# Substitutions at the interface of a minibinder and a DUF3455 protein

The starting design was a 65-residue minibinder that laid a helix, two strands and their connecting loop against a DUF3455 domain-containing protein from Methylococcales. All structures and effects reported here came from computational prediction, and none was measured.

Target sequence: MVNNKLYCVLLMELVCHGAMAVETTIPSIIQVPAGNVKLVTLHATGEQIYQCVLKETAYKWIVSPKAVLMDEQGQQVGTHSKGPTWQYKDGSRVTGKISQKTDEPRHKAMPWLLIEVVDHKGEGVFSAVSYINRINTQGGLEPTSPCDNNHLGSEKAAAYTADYIFYAK

Starting design: VLTEKEKKFKERRKKLMKEMEKIQKEMQEEANKNGGGYITPVYEYDYDEETGEPYLYAYLVYRPR

The predicted pose of the binder on its target:
């Protein structure tokens, strides 16, 4: 008699070994200023939405994120969207500006970032956040197809994942 | 009173709108040949994620008849 429960448990244990991945070293160029400590790390999964536009005088793929933020238990606790904006389920929200960036180590995904928070709304987990790192990026790269007058308004989605580390003073 | 930055931004906006009017006209003429719908320009403002400077951009939306 083959026990499906035993087989599933074995597979879950083998799959869970991937969750023991080595801790990431934050490159010095994107480290937070002294006095900031890690508050929470959230995992993003979603898309970079690229749109072909005429930006001033140049055809460009401009990008907006559309992602969910997951805690360590895999529960969705927020969203990440245009602004860039990080929204927590408790109503707290922050908007950021890129302060520093560095290449993703394998040069195969979006760069790693230091983000300075420039606006806060609501009260909750994000109320005291001053800086955010984006690290461990996967995918999200700009389309290789041309953006020209025949493609104005075209949208292309690039799947991505990343870790966002939120810091507070 | 308009600052020098505001005057330059107004001129950039005007230049973008003129270019989009040309593109929209050409694309609408092509759509008309194929029994297509309406082509409408959309203009949006945003801020550069690194510099914080405002910029204007435009694209086209196709609406079927």
């Amino acid at each position: 008699m083959v026990n499906n429960k035993l087989y599933c448990v074995l597979l879950m244990e083998l799959v869970c070994h991937g969750a023991m991945a080595v801790e990431t070293t934050i490159p010095s160029i994107i480290q937070v200023p002294a006095g900031n400590v890690k508050l929470v790390t959230l995992h993003a999964t979603g898309e970079q939405i690229y749109q072909c536009v005429l930006k001033e005088t140049a055809y460009k793929w401009i990008v907006s994120p559309k992602a969910v933020l997951m805690d360590e238990q895999g529960q969705q606790v927020g969203t990440h969207s245009k602004g860039p904006t990080w929204q927590y389920k408790d109503g707290s929200r922050v908007t950021g500006k890129i302060s520093q960036k560095t290449d993703e180590p394998r040069h195969k995904a979006m760069p790693w970032l230091l983000i300075e928070v420039v606006d806060h709304k609501g009260e909750g987990v994000f109320s005291a956040v001053s800086y955010i790192n984006r690290i461990n990026t996967q995918g999200g790269l700009e389309p290789t197809s041309p953006c020209d007058n025949n493609h104005l308004g075209s949208e292309k989605a690039a799947a991505y994942t990343a870790d966002y580390i939120f810091y507070a003073k | 009173v308009l600052t020098e930055k505001e005057k330059k931004f107004k001129e950039r906006r005007k230049k973008l709108m003129k270019e989009m009017e040309k593109i929209q006209k050409e694309m609408q003429e092509e759509a008309n040949k194929n029994g297509g719908g309406y082509i409408t320009p959309v203009y949006e403002y945003d801020y550069d994620e690194e510099t914080g400077e405002p910029y204007l951009y435009a694209y086209l939306v196709y609406r079927p008849r």

The binder's helix rested on target Leu54 and Leu152 through Leu16, Glu19, Met20 and Ile23, while its Arg12 paired with target Glu56. In the second strand, Leu56 and Ala58 formed backbone hydrogen bonds with target Glu56 and Leu54, and Tyr55, Tyr57, Tyr59 and Leu60 covered the adjoining surface. Acidic residues in the first strand and loop met target Lys55, Lys82 and Lys101. Each mutant was built from, and compared with, the current lead, initially this design.

## The helix and the strands beside it

The predicted consequence of M27Q with L56P was strengthened binding. In the helix, Met27 had only grazed target Asn149 and Asn150, whereas Gln27 hydrogen-bonded to the Asn149 backbone. In the second strand, Pro56 gave up the backbone bonds to target Glu56. Binder Asp46 also lost its salt bridge to target Lys82, and binder Tyr57 its packing on target Lys55. An amide suited to the polar target loop, or a backbone stiffened by proline, may have outweighed these losses. Both substitutions were carried forward.

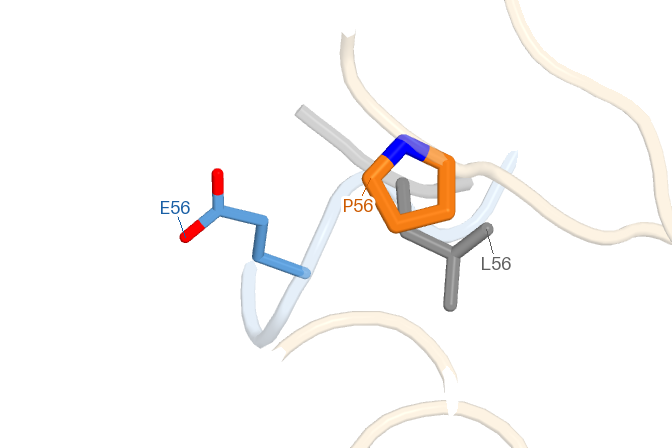
L56P beside target Glu56, with the old side chain in gray, the new one in orange and the target's residues in blue. In every panel, a dashed line is a polar contact in that particular model; the text counts only contacts that most of the models share.

D46S with Y47W, both in the first strand, probably made no real difference to predicted affinity. Ser46 brushed target Lys82 as lightly as the aspartate had, and neither aromatic residue at binder position 47 held a steady contact, so there was apparently little to lose. Binder Tyr59 gained packing on target Leu152, but the current lead was kept.

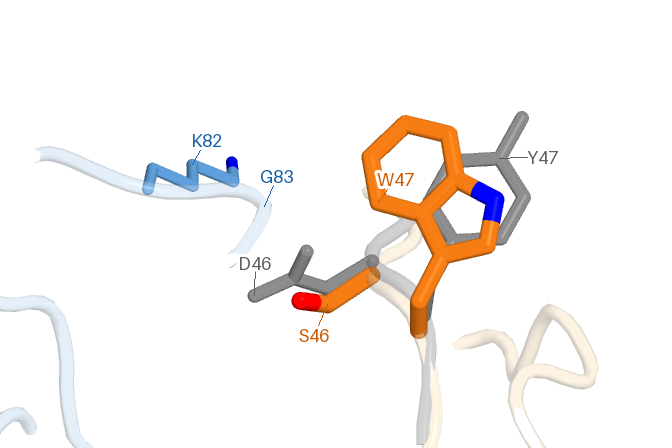
D46S and Y47W with target Lys82 and Gly83.

Q27R with A58L sharply lowered the binder's computed affinity, and neither was retained. Arg27 in the helix still bonded to the backbone of target Asn149, and Leu58 in the second strand still paired with target Leu54. Only the packing of binder Glu50 on target Ile98 disappeared, which hardly explained so large an effect. Either larger side chain may have been difficult to accommodate.

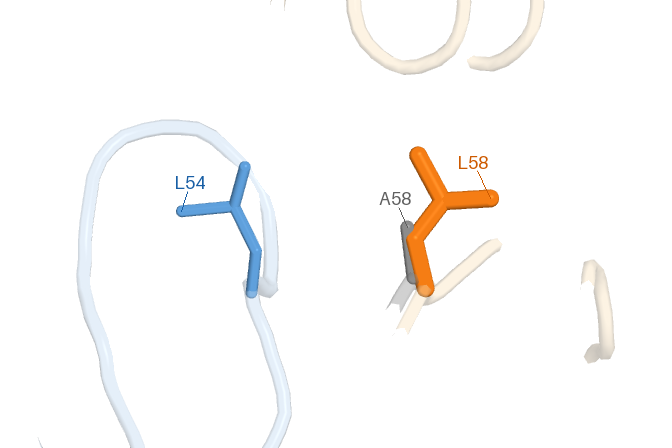
A58L beside target Leu54.

For the helix substitutions R12N and E19A, the predicted change in binding was essentially nil. Asn12 still lay against target Glu56 but could not form the arginine's salt bridge, and Ala19 scarcely reached target Leu54, on which the glutamate had rested. Both interactions therefore appeared dispensable in this setting. The current lead stood.

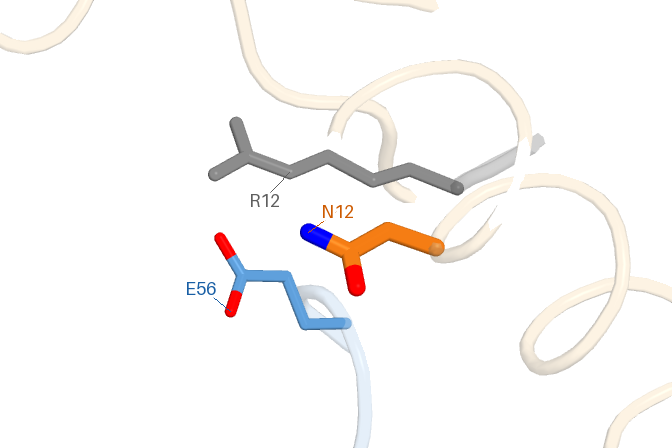
R12N beside target Glu56.

Combining Q27L with A58L resulted in greatly weakened predicted binding. The mutant could not be placed on the target with confidence, so its contacts could not be read, and it was discarded. Leucine could not supply the side-chain hydrogen bond of binder Gln27. The recurrence of A58L also suggested limited room where the second strand met target Leu54, although that substitution was not tested alone.

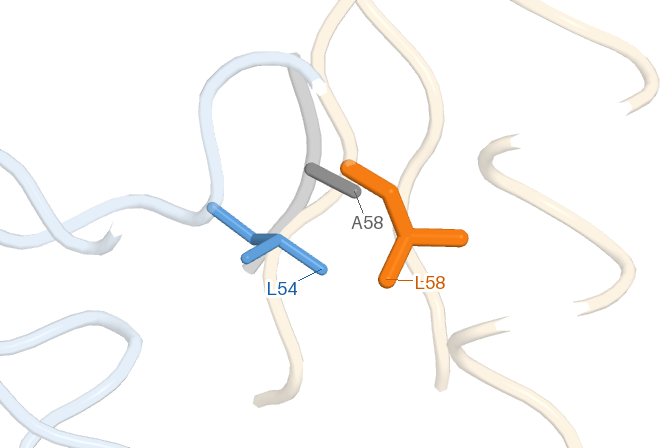
A58L near target Leu54, with the mutant superposed on the earlier design's pose.

The likely reading of Y57F with L60F, both in the second strand, was no real difference in computed affinity. Phe57 covered target Val53 and Ile62 as the tyrosine had, suggesting that the hydroxyl contributed little. Phe60 took over the leucine's hydrophobic contact with target Leu152, which binder Tyr59 now also reached. Neither substitution was adopted.

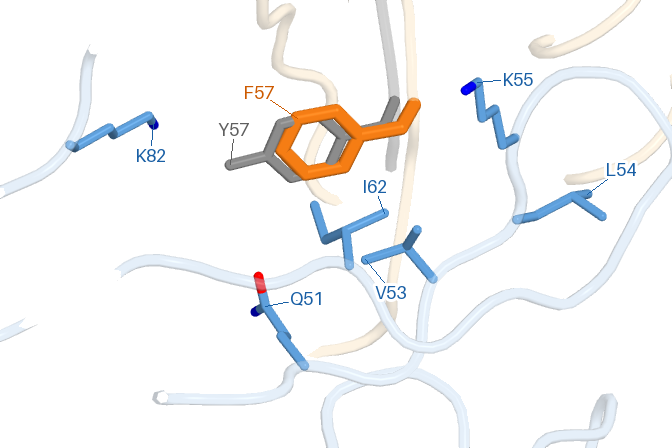
Y57F among target Gln51, Val53, Leu54, Lys55, Ile62 and Lys82.

E19A with Y38K left the binder's expected affinity about where it was. Shortening helix residue 19 again removed most of its contact with target Leu54 at no evident cost, and position 38 in the first strand had no stable target partner as either tyrosine or lysine. The current lead was unchanged.

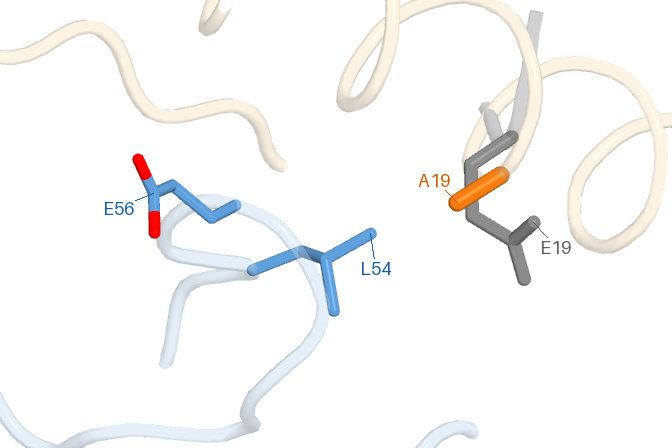
E19A with target Leu54 and Glu56.

For P56K with Y57I, neighbours in the second strand, the modelled change in binding was a large decrease. Lys56, like the proline, only skimmed the target. Ile57 kept target Val53 but exchanged Ile62 for Lys55. New contacts elsewhere, including a restored salt bridge from binder Asp46 to target Lys82, did not compensate. A branched side chain may have fitted this patch less well than a flat ring, or the proline's rigidity may have been missed. The mutant was set aside.

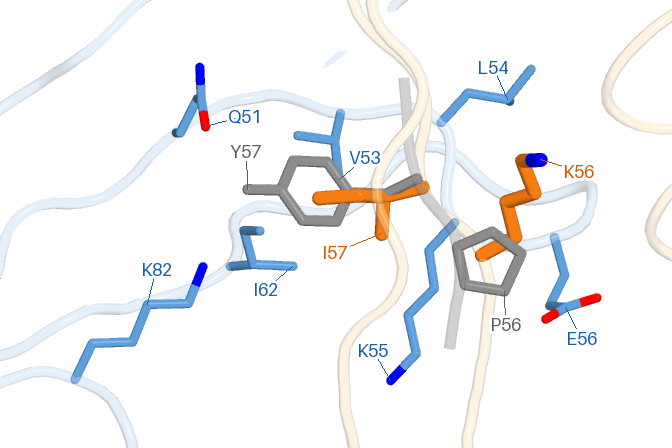
Y57I and P56K with target residues including Val53, Lys55, Glu56 and Ile62.

## The two strands and their connecting loop

The computed consequence of Y55K with R63E, both in the second strand, was much weaker binding. The new lysine still lay against target Lys55 and gained a salt bridge to target Glu56, while binder position 63 remained without a steady contact. However, binder Glu49 and Glu50 lost their backbone bond and packing, respectively, with target Ile98. An aromatic ring plausibly suited the target lysine's aliphatic stem better than a second positive charge did, though R63E could have contributed. Neither was kept.

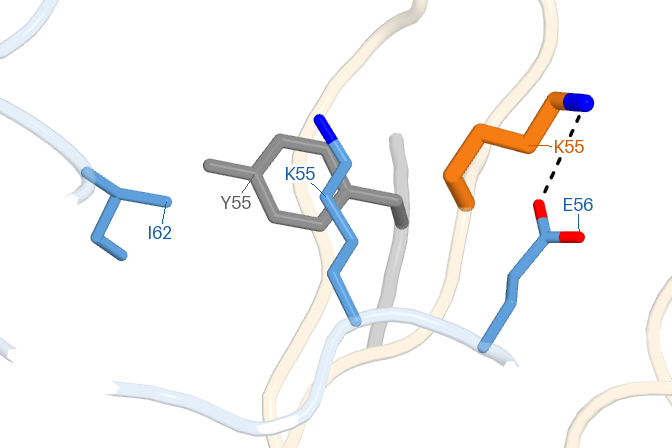
Y55K with target Lys55, Glu56 and Ile62.

Y45W with Y59Q read as a probable loss in predicted affinity and was not carried forward. Trp45 in the first strand gained a backbone hydrogen bond to target Lys82. In the second strand, Gln59 bonded to target Gln51 but surrendered the tyrosine's packing across target Gln51, Val53 and Gly153. The new polar bonds seemed a poor exchange for that broad coverage.

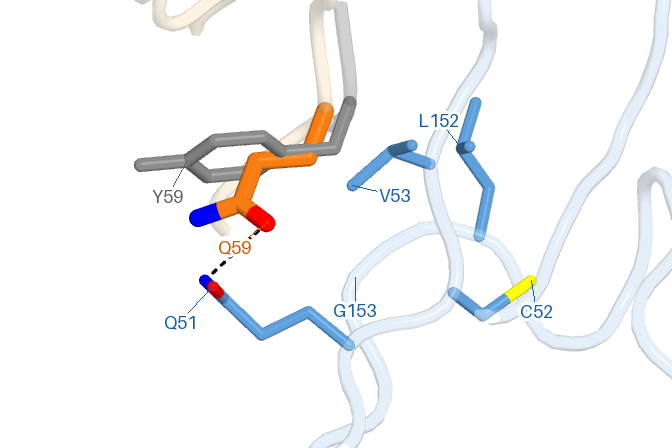
Y59Q with target Gln51, Cys52, Val53, Leu152 and Gly153.

D48Y with E50K lowered modelled affinity by a wide margin. Asp48 in the first strand had formed a salt bridge with target Lys55, and Tyr48 instead hydrogen-bonded to target Glu56. In the loop, Lys50 lost the glutamate's contacts with target Ile98 and Lys101, and binder Glu49 lost its backbone bond to Ile98. Removing two acids that faced lysines, and adding a positive charge, probably loosened the loop's hold. The current lead was retained.

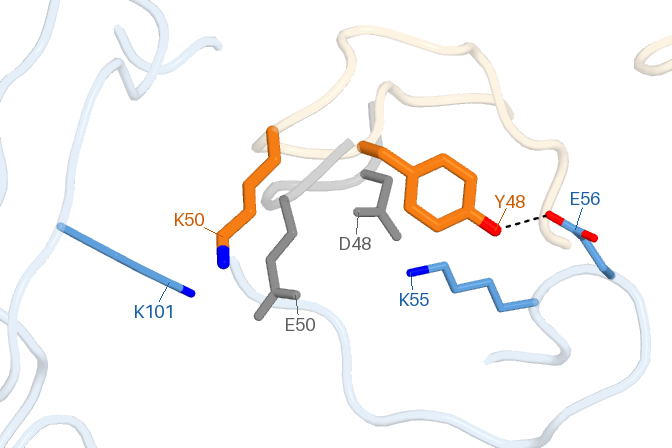
E50K and D48Y with target Lys55, Glu56 and Lys101, the old binder being superposed on the new pose.

## The helix surface and the strand side chains

For E11K with M17E, no appreciable change in binding was predicted. Neither helix position engaged the target steadily before or after, which probably explained why a charge reversal and the loss of a hydrophobic side chain were tolerated. The substitutions were not taken up.

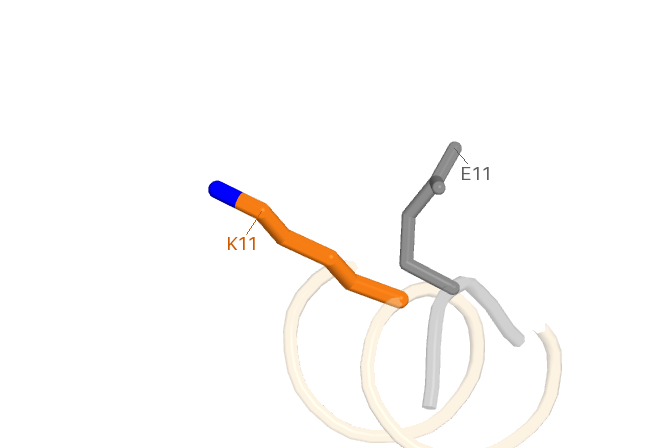
E11K, with no target residue near enough to be drawn.

Y55F with L60V, in the second strand, resulted in preserved predicted binding. Phe55 remained against target Lys55 and also reached target Ile62, while Val60 still met target Leu152. Elsewhere, binder Tyr59 gained some packing and binder Arg12 and Glu50 lost some. The ring at position 55 thus appeared sufficient without its hydroxyl, and position 60 accepted hydrophobic residues of differing size. The current lead stayed in place.

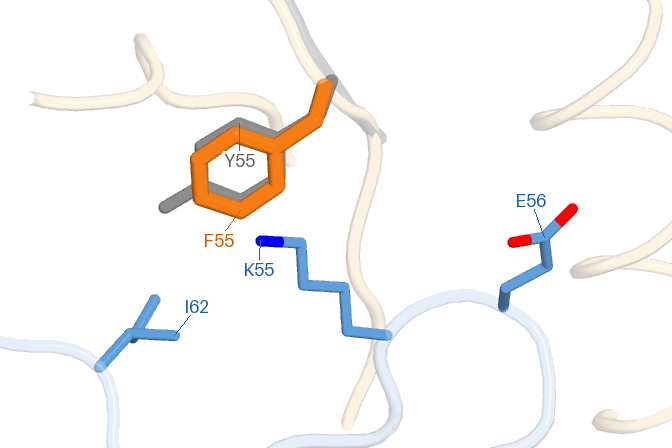
Y55F with target Lys55, Glu56 and Ile62.

Q27F with Y59L was read as a likely loss in computed affinity. In the helix, Phe27 leaned on target Asn149 in place of the glutamine's hydrogen bond. In the second strand, Leu59 kept target Val53 and Gly153 but no longer covered Gln51. Either the missing polar bond or the smaller footprint could have been responsible, and the mutant was dropped.

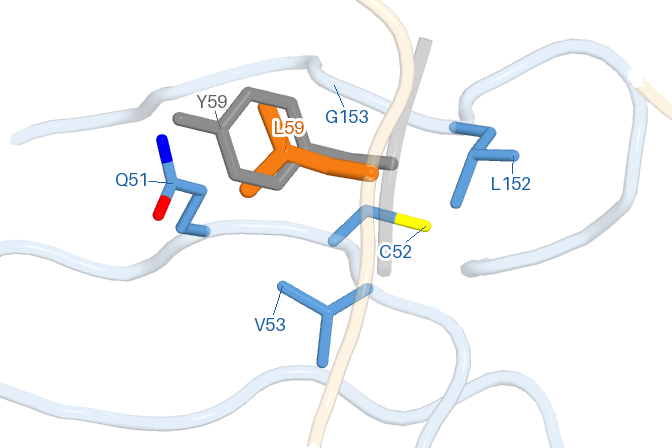
Y59L with target Gln51, Cys52, Val53, Leu152 and Gly153.

E44Y with D46A, in the first strand, steeply reduced the binder's expected affinity. Glu44 had no steady contact in the current lead, whereas Tyr44 settled on target Val53, and Ala46 lost the aspartate's marginal contact with target Lys82. These contacts did not account for the result. Losing two negative charges near a lysine-bearing surface may have mattered, although binder Asp46 had earlier been replaced without penalty. Neither substitution was retained.

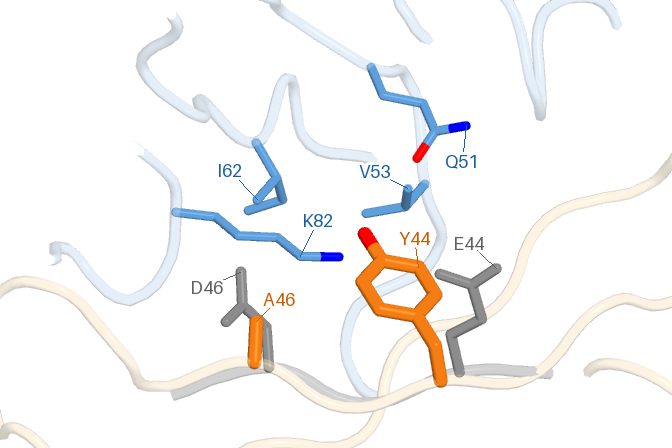
E44Y and D46A with target Gln51, Val53, Ile62 and Lys82.

For T51V with A58H, the predicted change in binding was a large decrease, and the mutant was rejected. In the current lead, loop residue Thr51 had only grazed target Lys97, while Ala58 paired with the backbone of target Leu54. No reliable arrangement of the mutant complex emerged. A third poor result with a larger residue at binder position 58 pointed to crowding there, without excluding an effect of T51V.

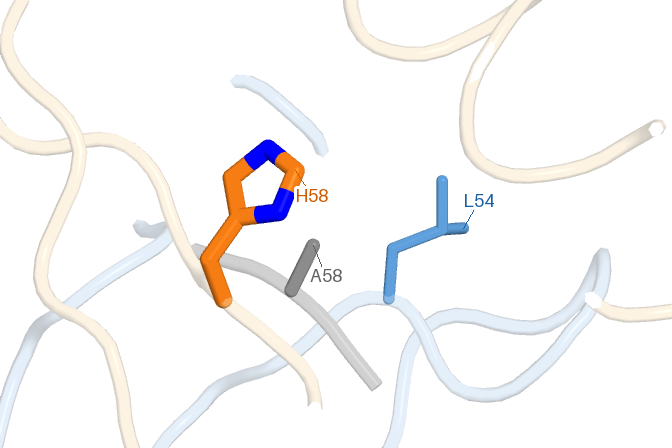
A58H near target Leu54, with the mutant overlaid on the earlier design's pose.

The modelled consequence of I23L with Y57M was severely weakened binding. In the helix, Ile23 had sat firmly against the target's Tyr59 and Leu152, but Leu23 made only glancing contacts. In the second strand, Met57 still touched target Val53 and Ile62, though with a flexible chain in place of a ring. Side-chain shape, beyond hydrophobicity alone, seemed to matter at one or both sites. The current lead was kept.

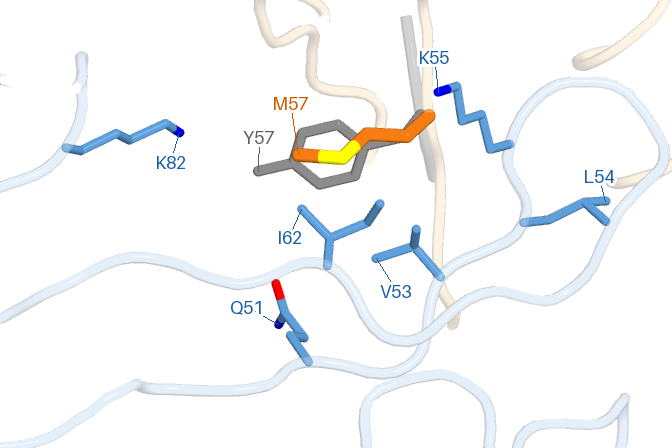
Y57M among target Gln51, Val53, Leu54, Lys55, Ile62 and Lys82.

## The target's loops and the binder's second strand

E30K with G52R amounted to a probable gain in predicted affinity. In the helix, Glu30 had lacked a steady partner, whereas Lys30 hydrogen-bonded to target Asn150, as binder Gln27 now did too. At the start of the second strand, Gly52 had scarcely reached target Lys97, but Arg52 lay along it and bonded to the backbone of target Gly83. Long hydrogen-bond donors apparently extended the interface at two separate sites, though their shares were not resolved. This mutant became the current lead.

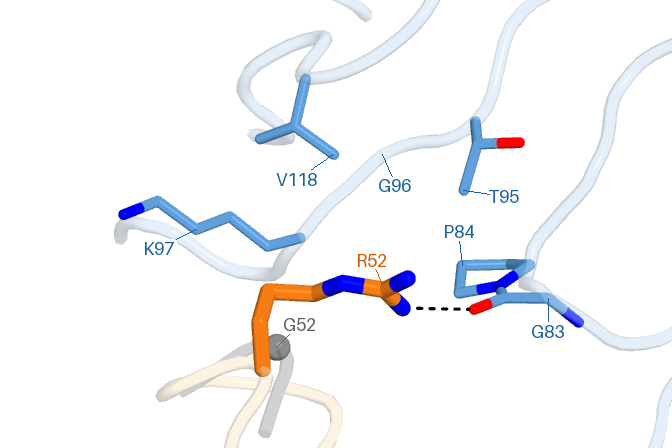
G52R with target residues including Gly83, Pro84, Lys97 and Val118.

R52S with Y57W, both in the second strand, greatly lowered computed affinity. Ser52 lost the bond to target Gly83 and only brushed target Lys97 and Val118. Trp57 kept target Val53 and Ile62 and added Lys55, but the binder's Arg12, Leu16 and Ile23 each lost some packing. The serine was probably too short to replace arginine, and the bulky indole may have shifted the helix's seating. Neither substitution was carried forward.

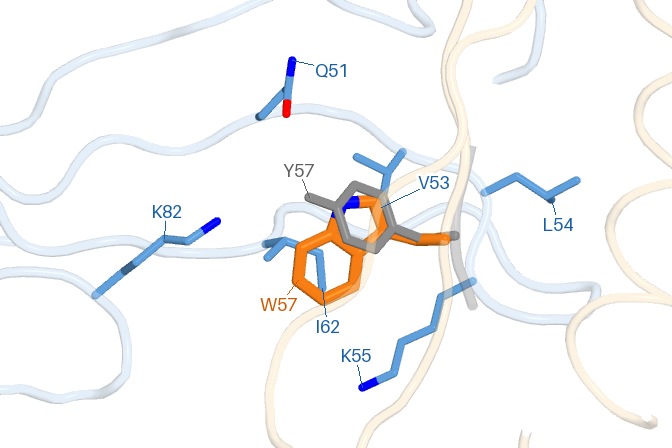
Y57W among target Gln51, Val53, Leu54, Lys55, Ile62 and Lys82.

## The interface as a whole

The best design carried M27Q, E30K, G52R and L56P. It was predicted to bind far better than the starting design, and its interface was modelled with confidence.

Final design: VLTEKEKKFKERRKKLMKEMEKIQKEQQEKANKNGGGYITPVYEYDYDEETREPYPYAYLVYRPR

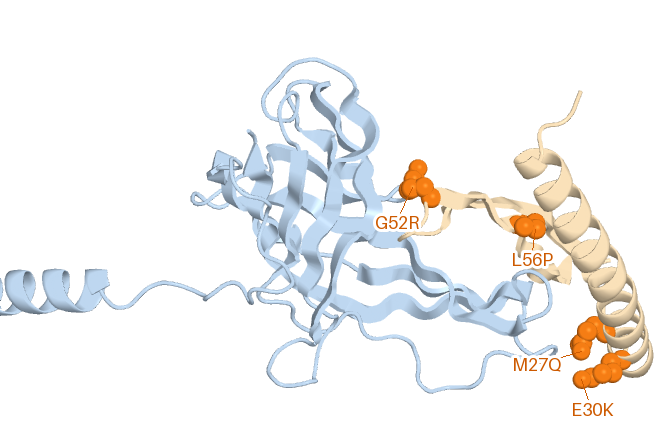
The whole final complex, with the target in pale blue, the binder in pale orange and the side chains that differ from the start as orange spheres.

The predictions favored a binder strand paired with target Leu54 through a small residue, Ala58, with aromatic side chains nearby. Tyrosine or phenylalanine suited binder position 55, against target Lys55, and position 57, against target Val53 and Ile62. Tyrosine was preferred at binder position 59, across target Gln51, Val53 and Gly153, while leucine, valine or phenylalanine served at position 60. On the helix, Leu16, Met20 and Ile23 provided hydrophobic cover for target Leu54 and Leu152.

Around this core, the predictions favored hydrogen-bond donors, with binder Gln27 and Lys30 facing target Asn149 and Asn150, and binder Arg52 reaching target Gly83. They also favored keeping binder Pro56, the acids Asp48 and Glu50 opposite target lysines, and the loop's backbone pairing with target Ile98. Because substitutions came in pairs, these preferences remained inferences. The binder changes to avoid were bulk at position 58, non-aromatic residues at 55, 57 or 59, tryptophan at 57, and the removal of acids in pairs from the first strand and loop.